A protein surface that mixes greasy side chains with charged ones poses a double problem: a binder has to cover the hydrophobic patches without cutting the charges off from water or a partner. This site on a bacterial LuxR family transcriptional regulator is such a surface, with a proline-rich loop and strands where valines lie among arginines and acidic residues. Every structure and outcome here is a computer prediction, and none has been measured.

The target sequence: MKALLGTLLLAAAVPAAAGPAPASPLLGSWSVDLTRLPIPPEARPKSVTITYSDAGAGKWRADVVVMRPDGSKDHAESVYPLDGTSVPVTGNFEADTTAARLPEANVMIMALAKGGIPASTRIYAVAPDGKTMTETAVYFRDGQPVMRTNYFTRVK

The starting design, a 65-residue minibinder: SMFEDFLEQLNPKERKKMKQVIEEVKEESGTDDEDEIMEEVIERLAKIDPNIAIKLSLIFLFYYP

This is the structural model for those sequences.
């Protein structure tokens, strides 16, 4: 009875971590800052939106939608665990597999590949304010590293 | 290559014109490095035909070798 009251007090203090894990600030929708793209305005897409969502069973879903100026869309999607296991990606014309890890709650690292050949590594980082995200793509061309960063603002 | 993938999307008349632009930029810059000359190529293509230039822009933004 006194041990049960101590257990009840402990149960009342059980952190929310005993329930669903806290959501990552990466989850939600992100729109690219078009004005910072390294291409002239007349050759830019109308929008680029990335959505990360919880797909259950420890997996995430990523949806990337590119809208062209004529209103047509390209849509890439994948469902992946966060343990680095390689899974298919559909609708991405440069990659057929992805693998991801979350080394920190606000940081995701993706490895993209096509036909078993590495394509790029993508690093997604959410700023402390939870409203901005960077995507840094890293790959090699002709033996030289290429590193490009795109900037996103949270939509939702 | 990104330029080869881009040119493959074009009909023969478009391909000839756009290939000429790419070759002119390579000669003027003194390099064949696609990442170094990409912005200049896209800028010139957009002045000729922005609907075609967008195709190269999307390859550049999302193409990873």
């Amino acid at each position: 009875m006194k041990a049960l009251l101590g257990t009840l007090l402990l149960a009342a203090a059980v952190p929310a971590a005993a329930g669903p894990a806290p959501a990552s600030p990466l989850l939600g929708s992100w729109s690219v800052d078009l004005t910072r793209l390294p291409i002239p305005p007349e050759a830019r897409p109308k929008s680029v939106t990335i959505t990360y969502s919880d797909a259950g069973a420890g997996k995430w879903r990523a949806d990337v939608v590119v809208m062209r100026p004529d209103g047509s869309k390209d849509h890439a999607e994948s469902v992946y665990p966060l343990d680095g296991t390689s899974v298919p990606v559909t609708g991405n014309f440069e990659a057929d597999t992805t693998a991801a890890r979350l080394p920190e709650a606000n940081v995701m690292i993706m490895a993209l590949a096509k036909g078993g050949i590495p394509a790029s590594t993508r690093i997604y980082a959410v700023a402390p304010d939870g409203k901005t995200m960077t995507e840094t793509a890293v790959y090699f061309r002709d033996g030289q590293p290429v590193m490009r960063t795109n900037y996103f603002t949270r939509v939702k | 290559s990104m330029f080869e993938d881009f040119l493959e999307q074009l009909n023969p008349k478009e391909r000839k014109k756009m290939k000429q632009v790419i070759e002119e930029v390579k000669e003027e810059s003194g390099t064949d490095d696609e990442d170094e000359i990409m912005e200049e190529v896209i800028e010139r293509l957009a002045k000729i035909d922005p609907n075609i230039a967008i195709k190269l822009s999307l390859i550049f933004l999302f193409y990873y070798p």

The binder's fourth helix makes most of the contact, setting L61 against the target's L37, I39 and P45, and F62 against its V48, V66 and F93. From the third helix, D35 forms a salt bridge with target R141. Each variant is compared with its parent, the best design so far, and every substitution is in the binder.

Changing F to A at position 60, F to M at position 62 and Y to W at position 64 gives a variant that ranks far worse. In the parent, F60 lies against target P38, I39 and R148, while Y64 meets target A119, S120 and R122. Losing both phenylalanine rings may strip away useful packing, but the variant has no reliable pose to check.

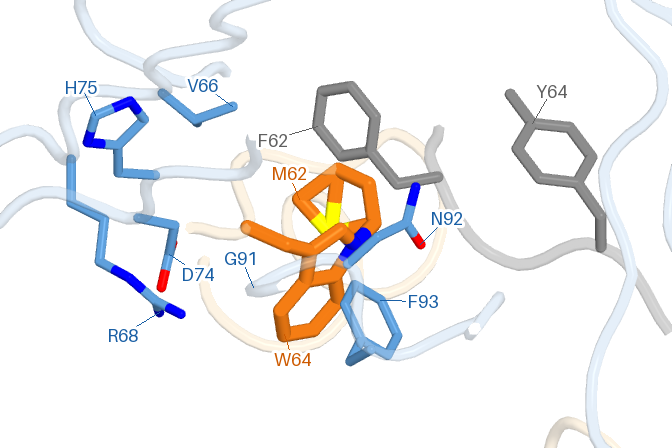
Y to W at position 64 and F to M at position 62 on the parent's pose, near target V66 and F93, with old side chains gray, new ones orange and target residues blue. Only one of the repeated predictions is pictured each time, with dashes for its possible hydrogen bonds; only those that persist from model to model count as bonds in the text.

With M to F at position 2 and Y to D at position 64, the design ranks worse. M2 only grazes target R141, so trading the packed ring of Y64 for a short carboxylate seems the likelier cost. The new contacts are uncertain.

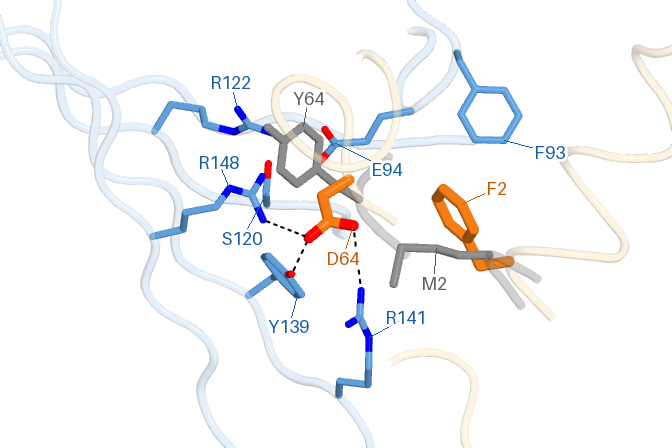
Y to D at position 64 and M to F at position 2, with target S120, R122 and R141.

Pairing L to F at position 58 with P to Q at position 65 also ranks worse. The parent's L58 fits among target P45, V66 and R68, and its terminal P65 rests on target Y139. A ring might crowd the leucine's space, though no dependable placement emerges.

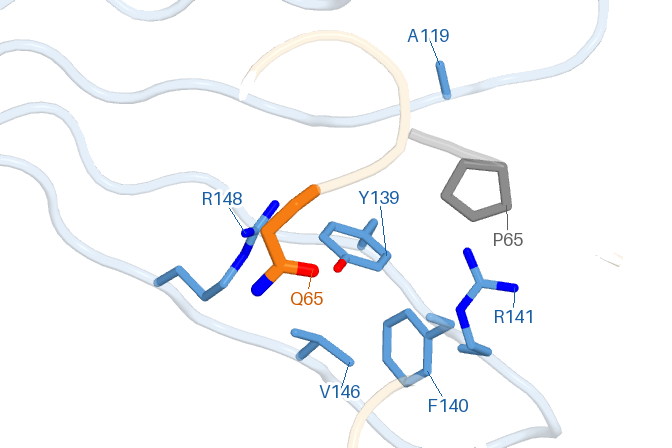
P to Q at position 65 on the parent's pose, near target Y139 and R141.

Next come I to V at position 48, Y to K at position 63 and Y to I at position 64, which together rank worse. The binder shifts: K63 keeps the tyrosine's contact with target E94 and adds R122 and Y139, while I64 moves over to target V64 and V66. Binder position 48 makes no lasting contact either way. Lost packing on target I39 and P40 may outweigh the gains.

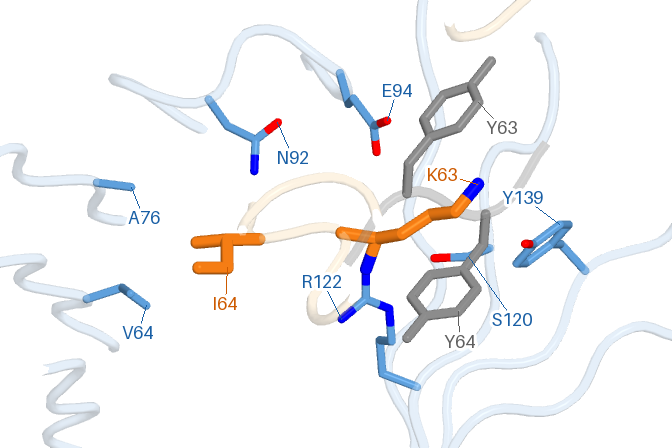
Y to I at position 64 and Y to K at position 63, with the parent overlaid on the new pose, near target V64, E94 and R122.

A lone substitution, I to Y at position 59, ranks worse. The tyrosine presses against target F93, which the isoleucine hardly reaches. However, binder L61 leaves target P45 and binder F62 leaves target V66, suggesting that the larger ring gains its contact at its neighbours' expense.

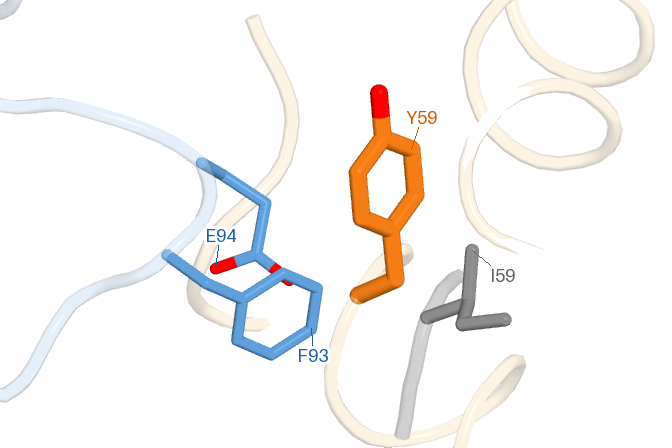
I to Y at position 59, beside target F93 and E94.

E to A at position 34 ranks worse too. Both side chains only brush target R141 from the third helix, so local contacts do not explain the result. Elsewhere, some packing on target I39, P40 and P45 disappears.

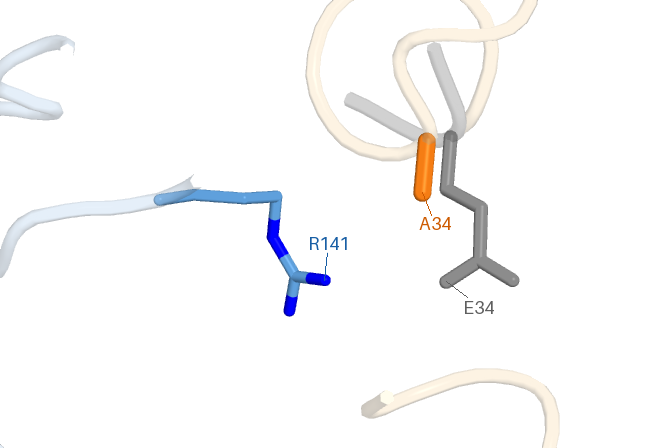
E to A at position 34, near target R141.

Combining A to I at position 53 with I to L at position 54 produces a worse-ranking design. In the parent, A53 skims target A43 and I54 touches target P69. Added bulk near the target's loop could be the trouble, but the variant cannot be placed with confidence.

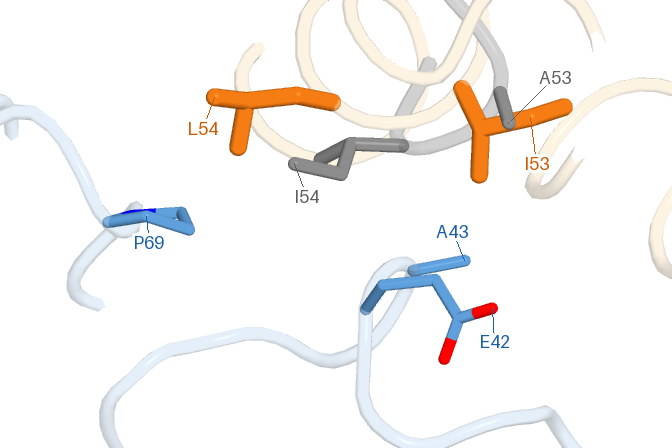
I to L at position 54 and A to I at position 53 on the parent's pose, near target A43 and P69.

The variant carrying F to I at position 62 and Y to F at position 63 ranks worse. Isoleucine may not span target V48, V66 and F93 as the ring does, and position 63 loses its hydroxyl while next to target E94 in the parent. With the pose unresolved, either could matter.

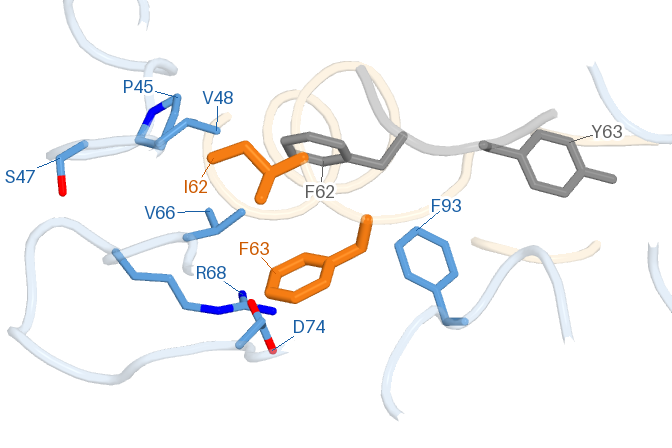
F to I at position 62 and Y to F at position 63 on the parent's pose, near target V48, V66 and F93.

E to A at position 39, together with Y to I at both positions 63 and 64, ranks worse. In a shifted pose, I63 reaches target L37, V48 and N150, and I64 meets target N92, F93 and E94. Meanwhile binder positions 39, 42 and 60 release target P38, P40 and I39 respectively, so the new contacts may not repay what is lost on the loop.

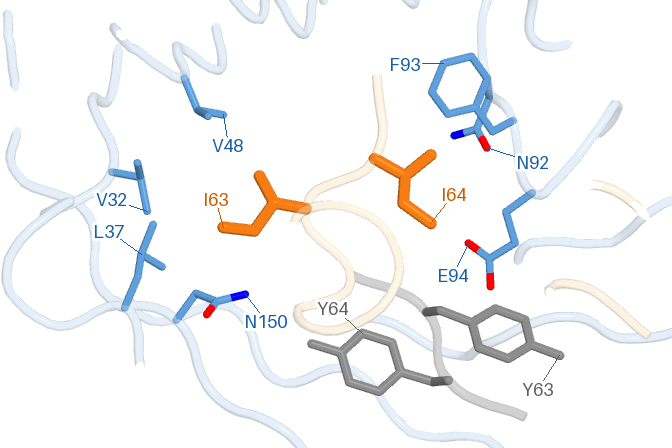
Y to I at positions 63 and 64, with the parent overlaid on the new pose, near target L37, F93 and N150.

When E to V at position 39 accompanies L to Y at position 61, the result again ranks worse. Valine drops the glutamate's contact with target P38. Of the leucine's target partners, L37, I39 and P45, the tyrosine keeps only I39, though its backbone hydrogen-bonds to target R148. A flat, polar-tipped ring may suit this hydrophobic nook less well.

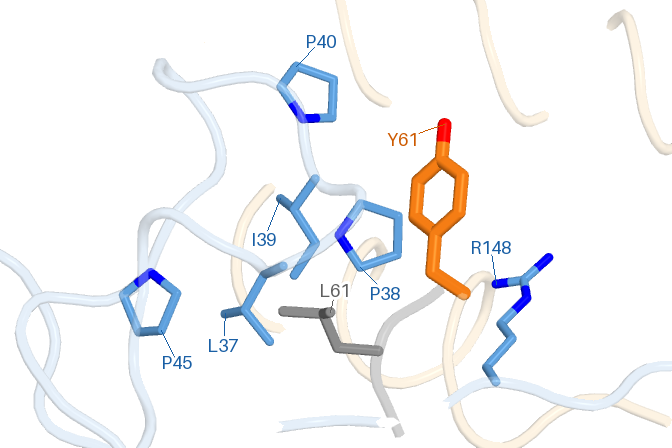
L to Y at position 61, among target L37, I39, P45 and R148.

P to I at position 65, on its own, ranks better. Where the proline rests on target Y139, the isoleucine reaches target L37, N150 and F152, and its backbone hydrogen-bonds to target R122. The binder repositions, bringing F62 onto target A76 and N92, while its D5 exchanges a like-charge neighbour, target E94, for a salt bridge with target K114. A branched hydrophobic end appears to anchor this arrangement, and the variant becomes the parent.

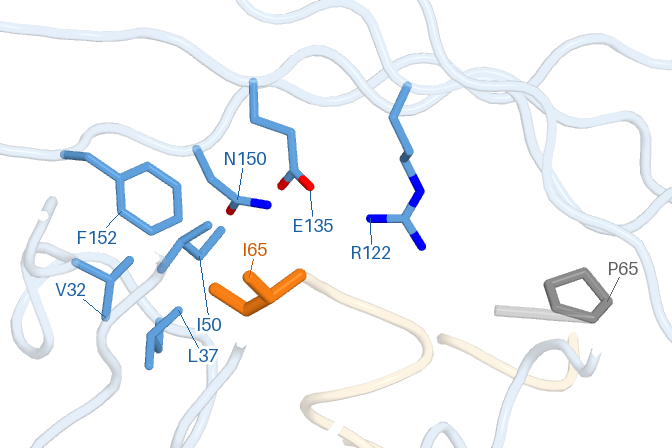
P to I at position 65, with the previous parent overlaid on the new pose, near target L37, R122, N150 and F152.

Substituting A to W at position 53 ranks far worse. The alanine sits just within reach of target A43, and the tryptophan variant finds no convincing pose. As with the earlier isoleucine here, a lack of room is a plausible reason.

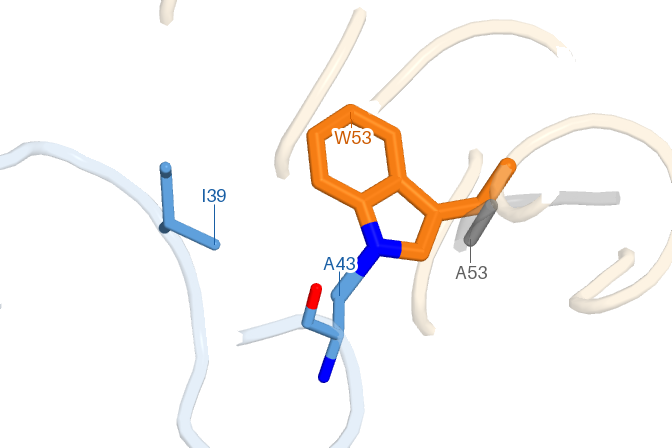
A to W at position 53, near target I39 and A43.

A to V at position 46 plus F to Y at position 60 ranks better. Valine makes proper contact with target E42, which alanine only grazes, and binder E43 now meets target P40. Tyrosine preserves the ring's packing on target P38 and I39. Fuller coverage of the loop may explain the gain, although neither substitution is tested alone. Both carry forward.

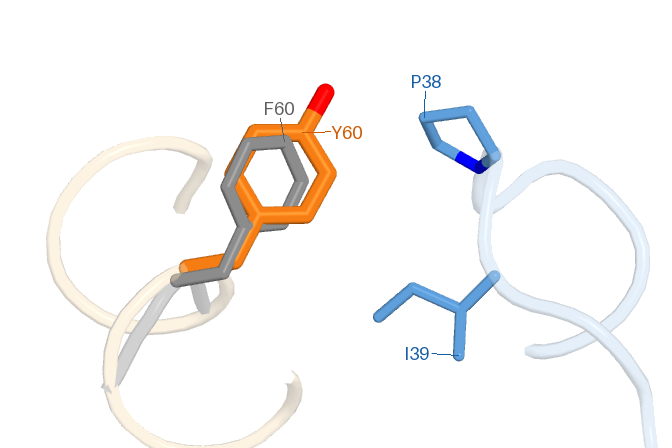
F to Y at position 60, beside target P38 and I39.

A variant with D to E at position 35, L to F at position 61 and F to Y at position 62 ranks far worse. E35 adds a salt bridge to target R148, but F61 loses target P45 and V48, and Y62 loses target D74 and A76. Poorer seating of these larger side chains probably outweighs the extra charge pair.

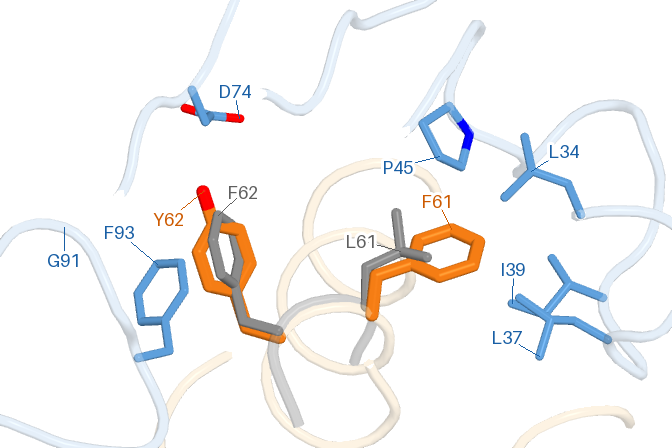
F to Y at position 62 and L to F at position 61, with target L37, I39, P45, D74 and F93.

Making E to L at position 39 and I to V at position 65 leaves the design ranking worse. Leucine touches target P38 just as glutamate does. Valine retains target F152 and the backbone bond to target R122 but loses target N150, hinting that isoleucine's extra carbon is useful.

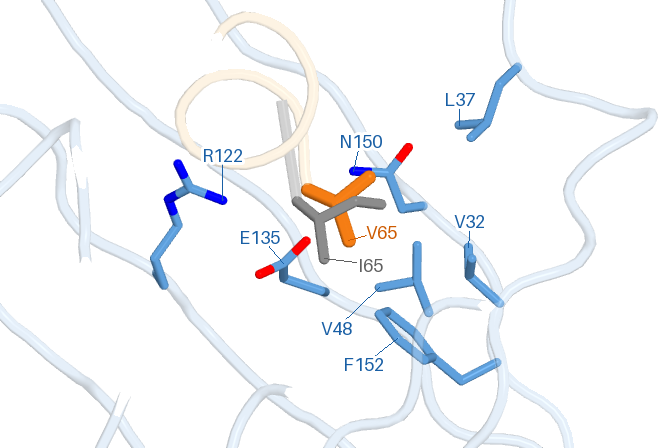
I to V at position 65, near target R122, N150 and F152.

Together, D to E at position 35, S to A at position 57 and L to V at position 58 rank better. The longer E35 keeps the hydrogen bond to target Y139 and the salt bridge to target R141, and now packs against both. A57 stays on target I39 and A43 without the serine's hydrogen bond, while V58 keeps target R68 and D74 but gives up V66 and F93. Binder I54 gains target A43 and R68, so smaller side chains may let the helix settle closer. The credit cannot be divided, and all three enter the parent.

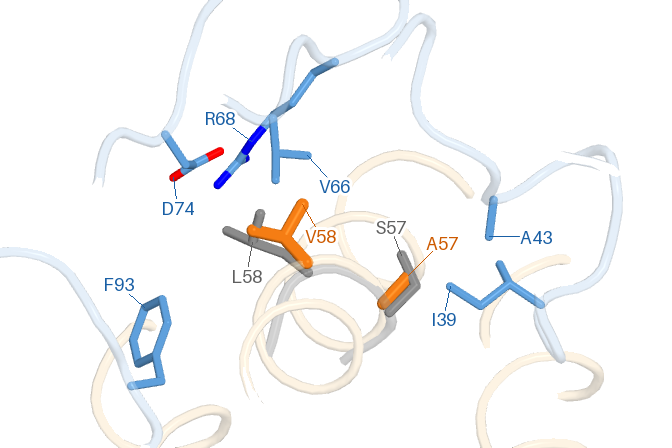
L to V at position 58 and S to A at position 57, near target I39, A43, R68 and D74.

I to M at position 59 with F to L at position 62 ranks about the same. Methionine maintains the contact with target F93. Leucine covers less than the ring, keeping only target V66 and F93, but a new backbone hydrogen bond to F93 may help compensate. The parent stays.

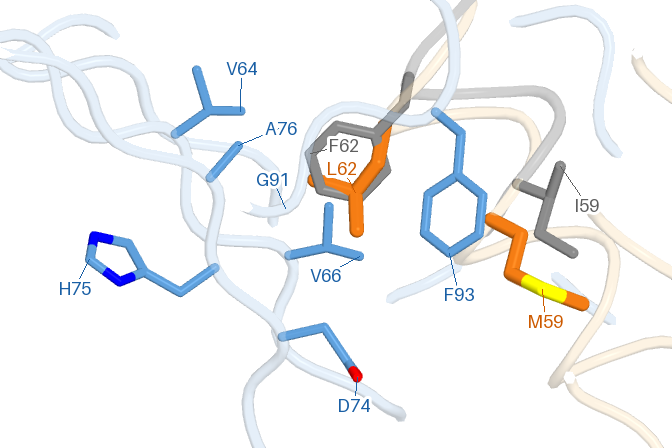
F to L at position 62 and I to M at position 59, near target V66 and F93.

E to P at position 39 and I to L at position 42 rank roughly level with the parent. Glutamate by now only skims target P38 and P40, so proline's lack of contact probably costs little, and leucine takes over isoleucine's packing on target P40. Neither is kept.

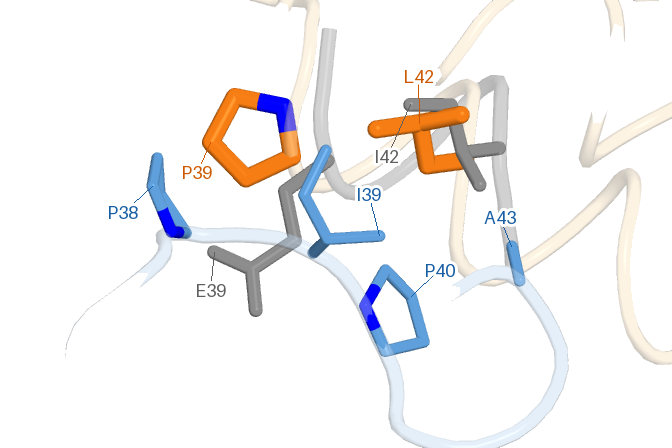
I to L at position 42 and E to P at position 39, near target P38 and P40.

The best design overall carries D to E at position 35, A to V at position 46, S to A at position 57, L to V at position 58, F to Y at position 60 and P to I at position 65. It ranks far better than the start, and its interface is predicted with confidence.

Its sequence: SMFEDFLEQLNPKERKKMKQVIEEVKEESGTDDEEEIMEEVIERLVKIDPNIAIKLAVIYLFYYI

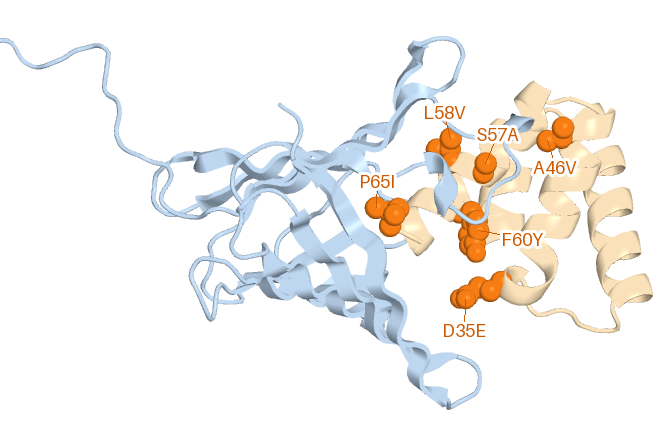
The final complex, with the target pale blue, the binder pale orange and side chains that differ from the start as orange spheres.

The predictions favor an interface carried by the binder's fourth helix and tail. They prefer leucine at position 61 against target L37, I39 and P45, and isoleucine at position 65, the only substitution shown to help alone, against target L37, N150 and F152. Position 62 suits a nonpolar group over target V66 and F93: phenylalanine, or leucine alongside methionine at 59. Tyrosines at 63 and 64 contribute packing and hydrogen bonds, and every variant replacing either ranks worse, though always with other substitutions present.

Around that core, the favored combination has an acid at binder position 35 for target Y139 and R141, another at 5 for target K114, aliphatic residues at 42 and 46, an aromatic ring at 60, and compact side chains at 57 and 58. The predictions argue against bulk at position 53, aromatic rings at 59 or 61, and new contacts that come at the cost of broad packing on the target's proline-rich loop.